Engineer: What is the starting design, and how does it sit on its target?

The target is the broad specificity phosphatase PhoE from Pseudomonadota: MGQIYLVRHGQASFGAANYDHLSTLGFEQARLLGQWFANSRQTFNRVVCGGMVRHRQTADTCFSELPRALLADTEWITDPGFAEFDHVEVLVKHCPEFADPVRFKAYVANHPEPKRAFEHTFVAGMQRWMGGELDHDYTESWSGFQERCVGALERVAASAEPGDSTIVFTSGGVISAICKHLLDLPAQKSLELNWSIANCSVTKLQHRPGKTSLNYLNNYAHLEWLGEANSVTYR

The binder is a nanobody: QVQLQESGGGLVQPGGSLRLSCAASGTIDIFDAMGWYRQAPGKERELVASILLGALIVYAESVEGRFTISRDNVKNTLYLQMNSLKPEDTAMYYCRDVFGDSWGQGTQVTVSS

Co-folded model of the target and the binder:
Amino acid sequence: MGQIYLVRHGQASFGAANYDHLSTLGFEQARLLGQWFANSRQTFNRVVCGGMVRHRQTADTCFSELPRALLADTEWITDPGFAEFDHVEVLVKHCPEFADPVRFKAYVANHPEPKRAFEHTFVAGMQRWMGGELDHDYTESWSGFQERCVGALERVAASAEPGDSTIVFTSGGVISAICKHLLDLPAQKSLELNWSIANCSVTKLQHRPGKTSLNYLNNYAHLEWLGEANSVTYR
Amino acid sequence: QVQLQESGGGLVQPGGSLRLSCAASGTIDIFDAMGWYRQAPGKERELVASILLGALIVYAESVEGRFTISRDNVKNTLYLQMNSLKPEDTAMYYCRDVFGDSWGQGTQVTVSS
């Protein structure tokens, strides 16, 4: 029986150079997670990062809090199968105005509550992507994303030795796709779950040959116990 | 609630460069839809550059190729690098949440020989 821990990266933000990076709060969230693992004497023999900077920053910060005795012989792997989907493509294929500064300015000016309108538009874009009828519009279809996430999980599971504990630093969309697969969730429920997965939350799976099962989902007790009032975030 | 403070403006000759800074006090999530605006004398405020979803960067046609918006997540700071400045870029520059209602004090940029 092996264990797989899925961690959503800490709170992040993005710059002009397409770099992704944790915010100051995102680093603190990862530090608190590391302290929680150290205090509970949890060990890991494999670390998997999803290939995004924010995944690796979360992993590095978390592990900086663990005693060296707990890190002996830990293997570090990058698997891009745990990378998040492209939010920008999803939005822009649904609503091309957002890639045109004149049309975007008009969009903001023409809505009395433009943030609410934007949020509804993005949700509609997600539903368009998930619908499947327009898969040819996207570099990666929603079904392709689902298959990639499950494939990445299966690689971690297949390469595990008995008693292995693997920690995976990834994103909310990936965790949601894995949970959809394991629990047979309808697509709409998978989307709702995605909105609920907290930054630096832990989702634990148990694994044996031929079967992977969910143990717990979206655990952020370390943030509620150790963090300040605004430590729980969903971005 | 995030408080925003612009800085880095000044007097510069045509062809010169300036880097504007916008310091934020608060959570990083207010930068999900951040932008730089400018207002020249006698004109309406216009959006110059924006970042949406942390990754979608949009520039006004008049500044594309000359201005670069960026952010430093460690410092909670939004930047506007302005190169090849023209007299037409003379304005008060503001940073803000693209969807927000309030304006800061701004920072003056003057491009003049």

Analyst: It sits mainly on a hydrophobic, helical surface. Numbering is sequential along each chain. In CDR2, L52, L53 and L56 cover target V88, L91, V92, F98 and F118, while V58 meets target P101. In CDR3, V98 and F99 lie against target F104, V108, P114, K115 and F118. The framework also reaches target F104 and the loop residues S13 and F14. All structures and binding outcomes here are computed, not measured.

Engineer: Is the mutant with L52F and L56F predicted to be a stronger binder?

Analyst: No, it is predicted to be far weaker. The leucines pack against target V88, V92, F98 and F118, whereas the mutant has no reliable pose. Two rings may crowd that surface, though neither substitution can be blamed alone.

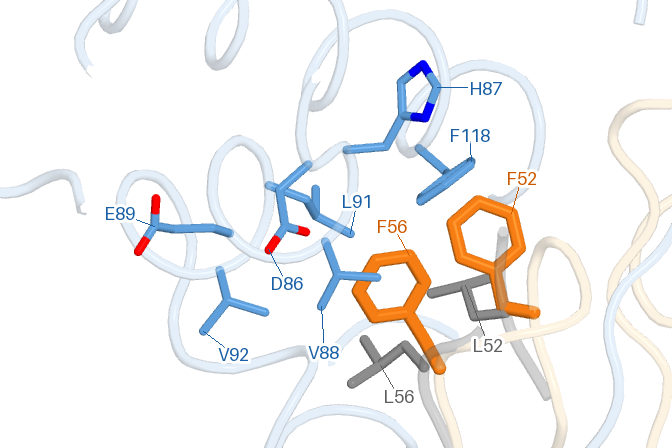
L52F and L56F are overlaid on the earlier pose near target V88, L91, V92 and F118, with old side chains gray, new ones orange and target residues blue. Each close-up shows one of several predicted models, with close polar atoms joined by dashes; only those that persist from model to model count as bonds in the text.

Engineer: So if I introduce V58I, does predicted binding go down?

Analyst: No, it holds about steady in the prediction. Isoleucine keeps valine's contact with target P101 and adds F98 and F104, to no evident benefit. The starting design remains the running best.

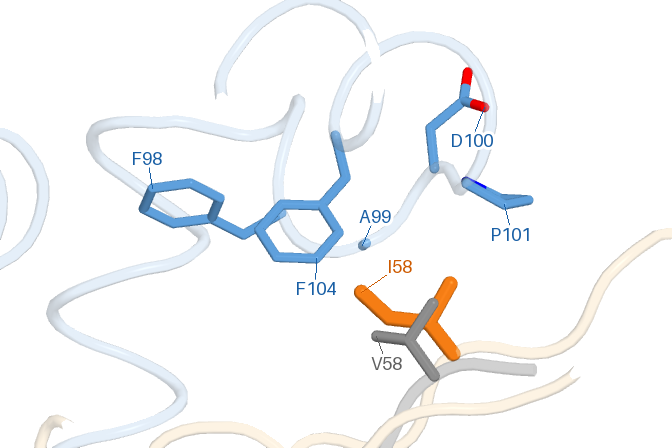
V58I is shown beside target F98, P101 and F104.

Engineer: Would you expect F31M with S50M to loosen the binder's hold?

Analyst: No, the pair tightens the modelled hold and becomes the running best. In CDR2, S50 only grazes target F104, whereas the longer methionine packs against it. Position 31, in CDR1, makes no consistent contact either way. Covering F104 may explain the gain, but the substitutions arrive together.

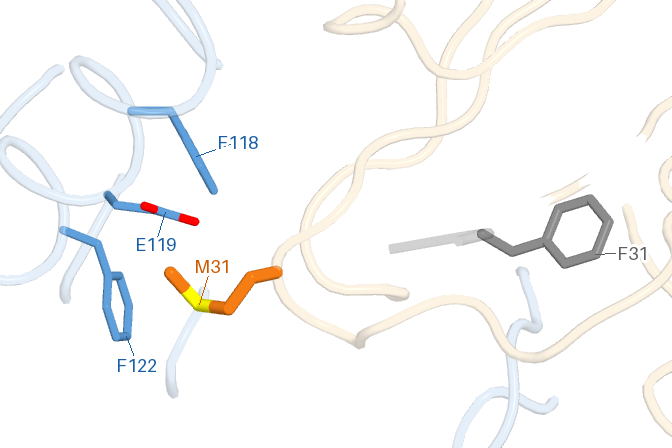
F31M is shown near target F118, E119 and F122, with the old binder overlaid on the new pose.

Engineer: Would L52Y count as affinity-maturing in the predictions?

Analyst: No, it erodes predicted affinity. Leucine rests on target F98 and F118; tyrosine instead hydrogen-bonds to the F98 backbone and meets F104. The pose shifts, and binder R45 loses its backbone hydrogen bond to target K105. The new contacts apparently don't repay that rearrangement.

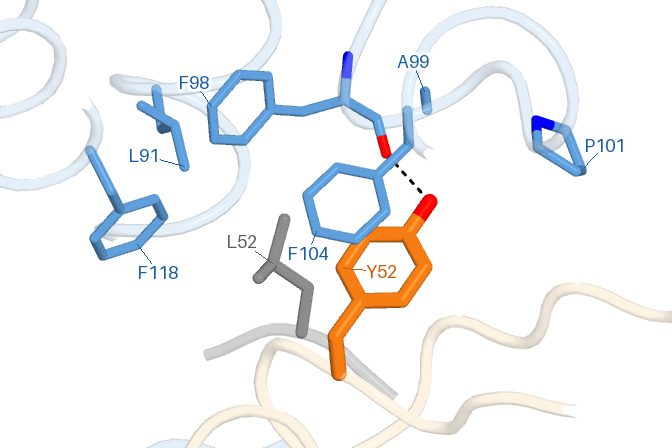
L52Y is shown among target L91, F98, F104 and F118.

Engineer: What is your verdict on F99Y: a help, a hindrance, or neither?

Analyst: A large predicted hindrance. Binder F99 nestles among target F104, V108, P114, K115 and F118, but the tyrosine mutant cannot be placed with confidence. The added hydroxyl probably suits this largely nonpolar pocket poorly.

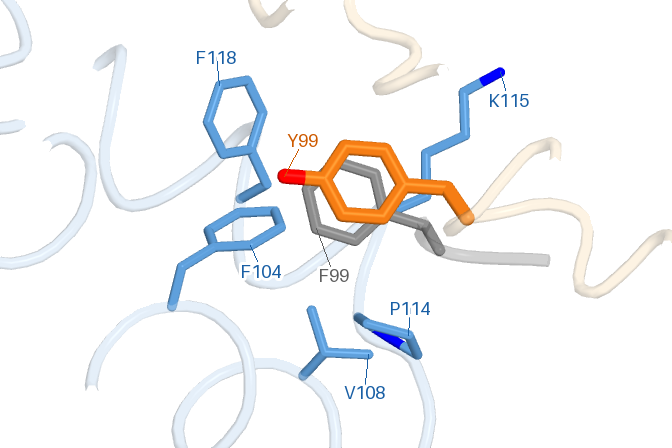
F99Y is shown with target F104, V108, P114, K115 and F118.

Engineer: Is the V98Y mutant a stronger binder in the model?

Analyst: No, it is modelled as much weaker. This CDR3 valine touches target F104 in the running best, and tyrosine leaves no dependable pose. The ring may simply need too much room.

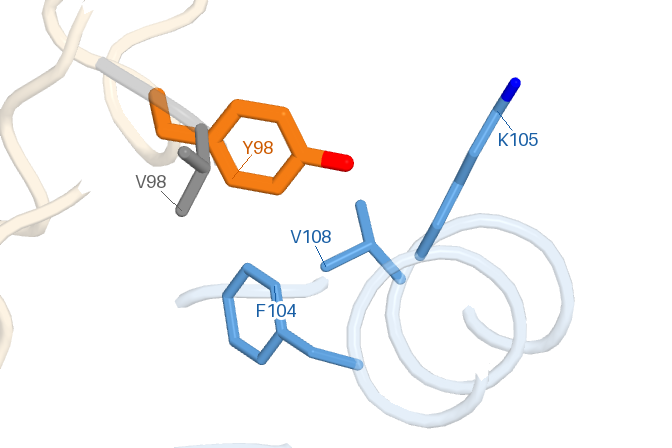
V98Y is shown beside target F104, K105 and V108.

Engineer: If I introduce V58S, does computed binding drop?

Analyst: No, computed binding goes up, and S58 joins the running best. Valine contacts target A99, D100 and P101; serine keeps A99 and P101. Binder L47 gains target K105, while binder L56 loses target F98. A smaller, polar side chain may let the surfaces settle together better.

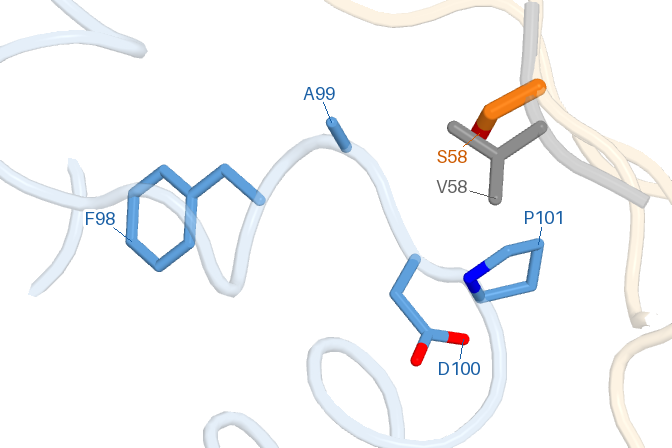
V58S is shown beside target A99, D100 and P101.

Engineer: Would you expect Y59G with F99I to loosen the hold?

Analyst: Yes, the predicted hold loosens greatly. Y59 in CDR2 only brushes target P101, while binder F99 occupies the pocket between target F104 and F118. The mutant has no trustworthy pose. Glycine might destabilize CDR2, or isoleucine might fit badly; their effects can't be separated.

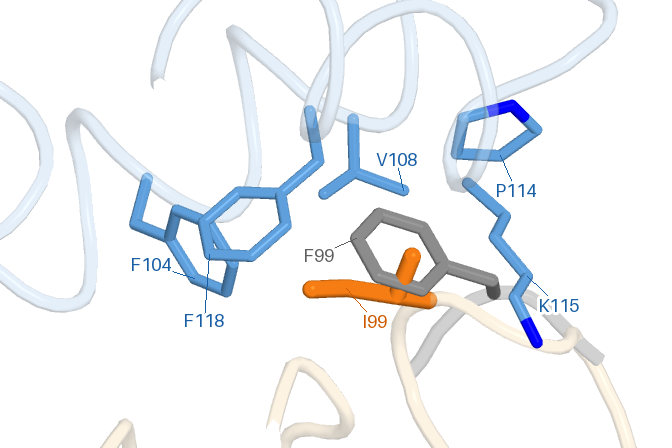
F99I is shown among target F104, P114, K115 and F118.

Engineer: Would the reversions M31F and M50S be expected to mature affinity?

Analyst: No, they erode predicted affinity, so both methionines stay. Binder F31 reaches target F118, F122 and R235 where M31 has no stable contact, but S50 gives up methionine's packing on target P101 and F104. That again hints at position 50 without isolating it.

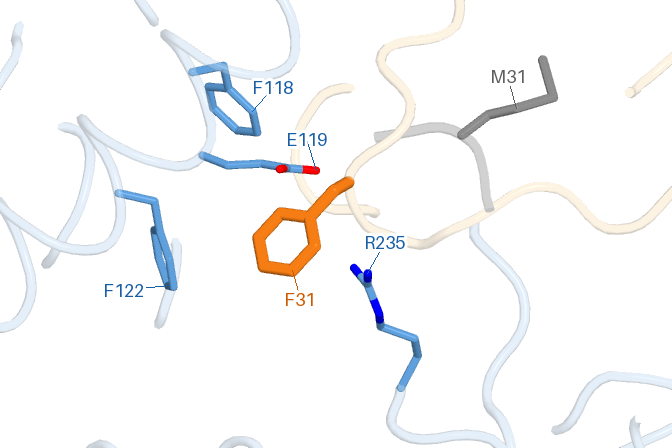
M31F is shown near target F118, F122 and R235, with the old binder overlaid on the new pose.

Engineer: Is S58E a help, a hindrance, or neither?

Analyst: A severe hindrance, as computed. Serine fits against target A99 and P101, while glutamate yields no convincing pose. Its length, or its negative charge near target D100, may be responsible.

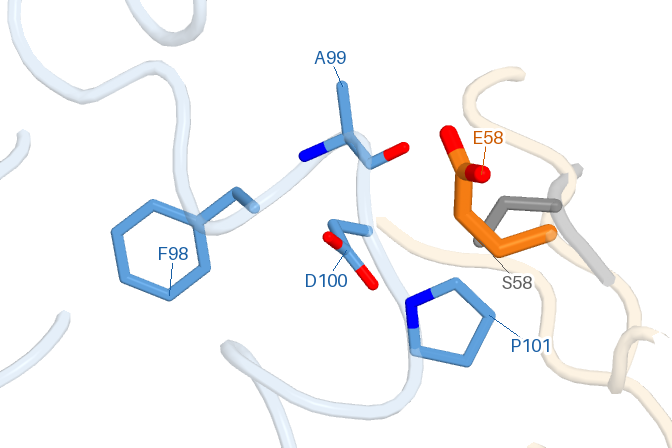
S58E is shown near target A99, D100 and P101.

Engineer: Is the S58I mutant predicted to bind more strongly?

Analyst: No, the prediction is weaker binding. Isoleucine keeps target P101 and trades A99 for F104, while binder L47 loses target K105 and binder L52 loses F104. As isoleucine and valine perform alike, this spot seems to prefer serine to a branched hydrophobic residue.

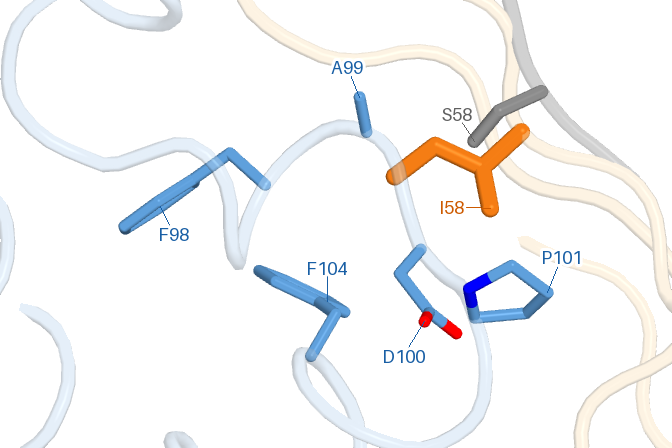
S58I is shown with target A99, P101 and F104.

Engineer: So if I introduce I30R, does modelled binding go down?

Analyst: No, modelled binding rises, making this the running best. The CDR1 isoleucine skims target R235, and arginine only skims Q11 and R235, so local contacts don't explain the gain. Elsewhere some packing is lost, while binder L53, R71 and V98 pick up target F14, Y19 and V108, respectively.

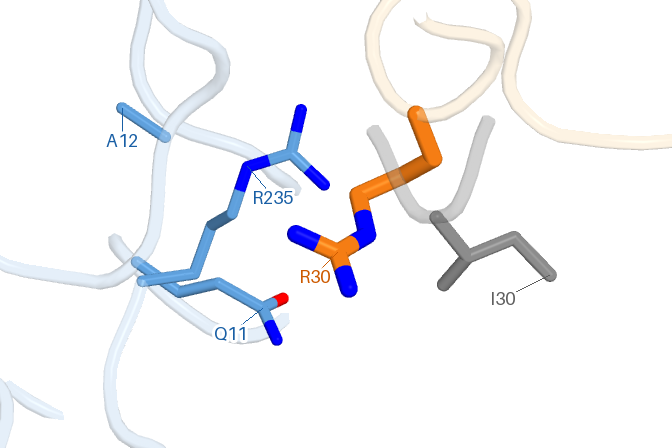
I30R is shown near target Q11, A12 and R235.

Engineer: Would you expect L53F with A55L to loosen the hold?

Analyst: Yes, the expected hold is far looser. Binder L53 packs against target F14, V88 and F118 and shares a backbone hydrogen bond with G15, which binder A55 also touches. Enlarging both leaves the pose uncertain, suggesting that this part of CDR2 has little spare room.

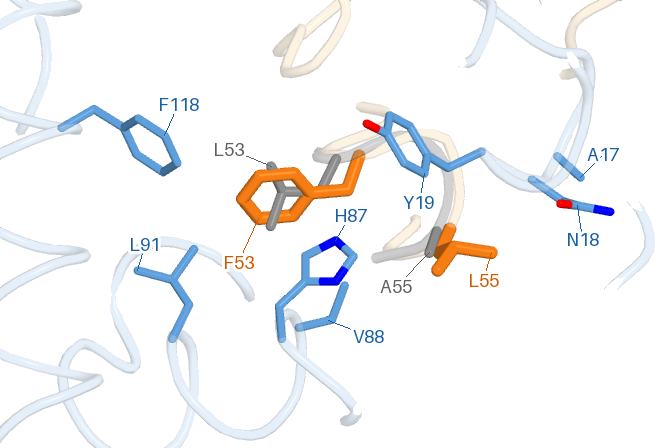
L53F and A55L are shown near target Y19, H87, V88 and F118.

Engineer: Would F99D be considered affinity-maturing in the model?

Analyst: No, it sharply erodes predicted affinity. Phenylalanine contacts target F104, P114, K115 and F118; with aspartate, no credible pose emerges. Burying a charge there is probably costly, even with K115 nearby.

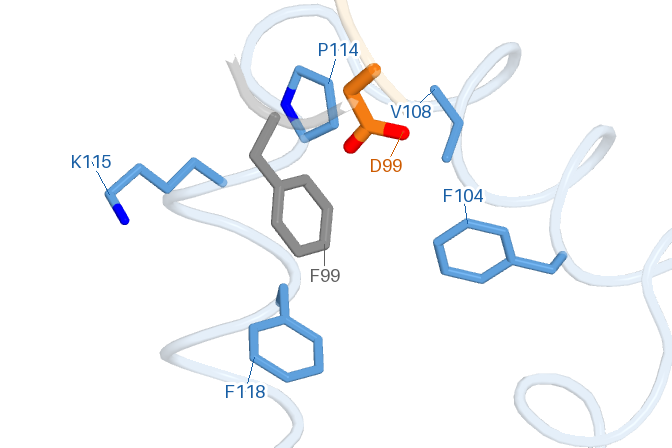
F99D is overlaid on the earlier pose among target F104, P114, K115 and F118.

Engineer: Could you give me your verdict on F99L?

Analyst: A predicted help, and it is carried forward. Leucine keeps phenylalanine's contacts with target F104, P114, K115 and F118, but the pose shifts. Binder D32, A33 and Y37 gain target F118, F104 and K105, respectively, while the losses include D32's salt bridge to target R235. A smaller hydrophobic residue may let its neighbors approach the helices.

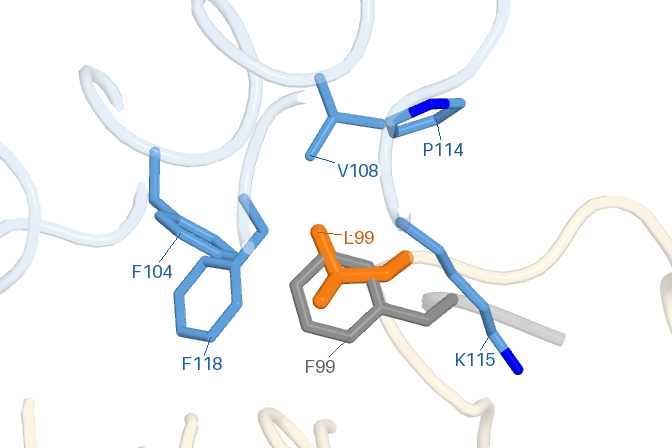
F99L is shown among target F104, P114, K115 and F118.

Engineer: Which design is best overall?

Analyst: The one carrying I30R, F31M, S50M, V58S and F99L. It is predicted to bind far better than the start, with a confidently modelled interface.

Its sequence is: QVQLQESGGGLVQPGGSLRLSCAASGTIDRMDAMGWYRQAPGKERELVAMILLGALISYAESVEGRFTISRDNVKNTLYLQMNSLKPEDTAMYYCRDVLGDSWGQGTQVTVSS

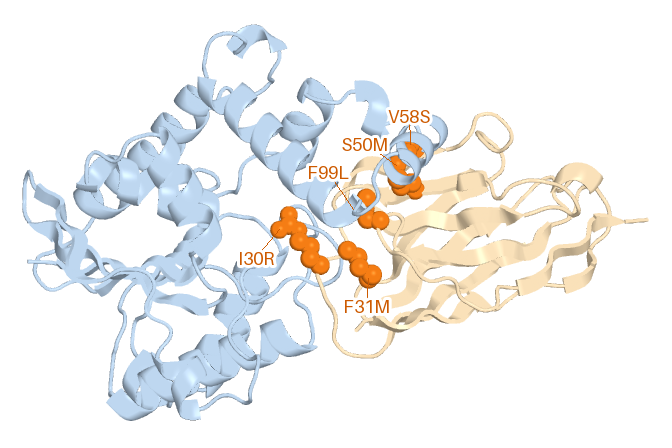
The final complex is shown with the target pale blue, the binder pale orange and side chains that differ from the start as orange spheres.

Engineer: What does this target want from a binder?

Analyst: The predictions favor aliphatic side chains against its aromatic-rich helices. Binder leucines 52, 53 and 56 cover the patch around target V88, L91, F98 and F118. Binder M50 and V98 meet target F104, and leucine at 99 fills the pocket beside target P114. Around that core, binder R71 and M31 hold target F14, and binder D97 forms a salt bridge with target K115. Small, neutral serine is favored at 58, the methionines at 31 and 50 as a pair, and arginine at 30 for unclear reasons.

The predictions disfavor tyrosine at 52, 98 or 99, acidic residues at 58 or 99, joint enlargement of 52 and 56 or of 53 and 55, and Y59G combined with F99I. Fit appears to matter more than added bulk or extra contacts.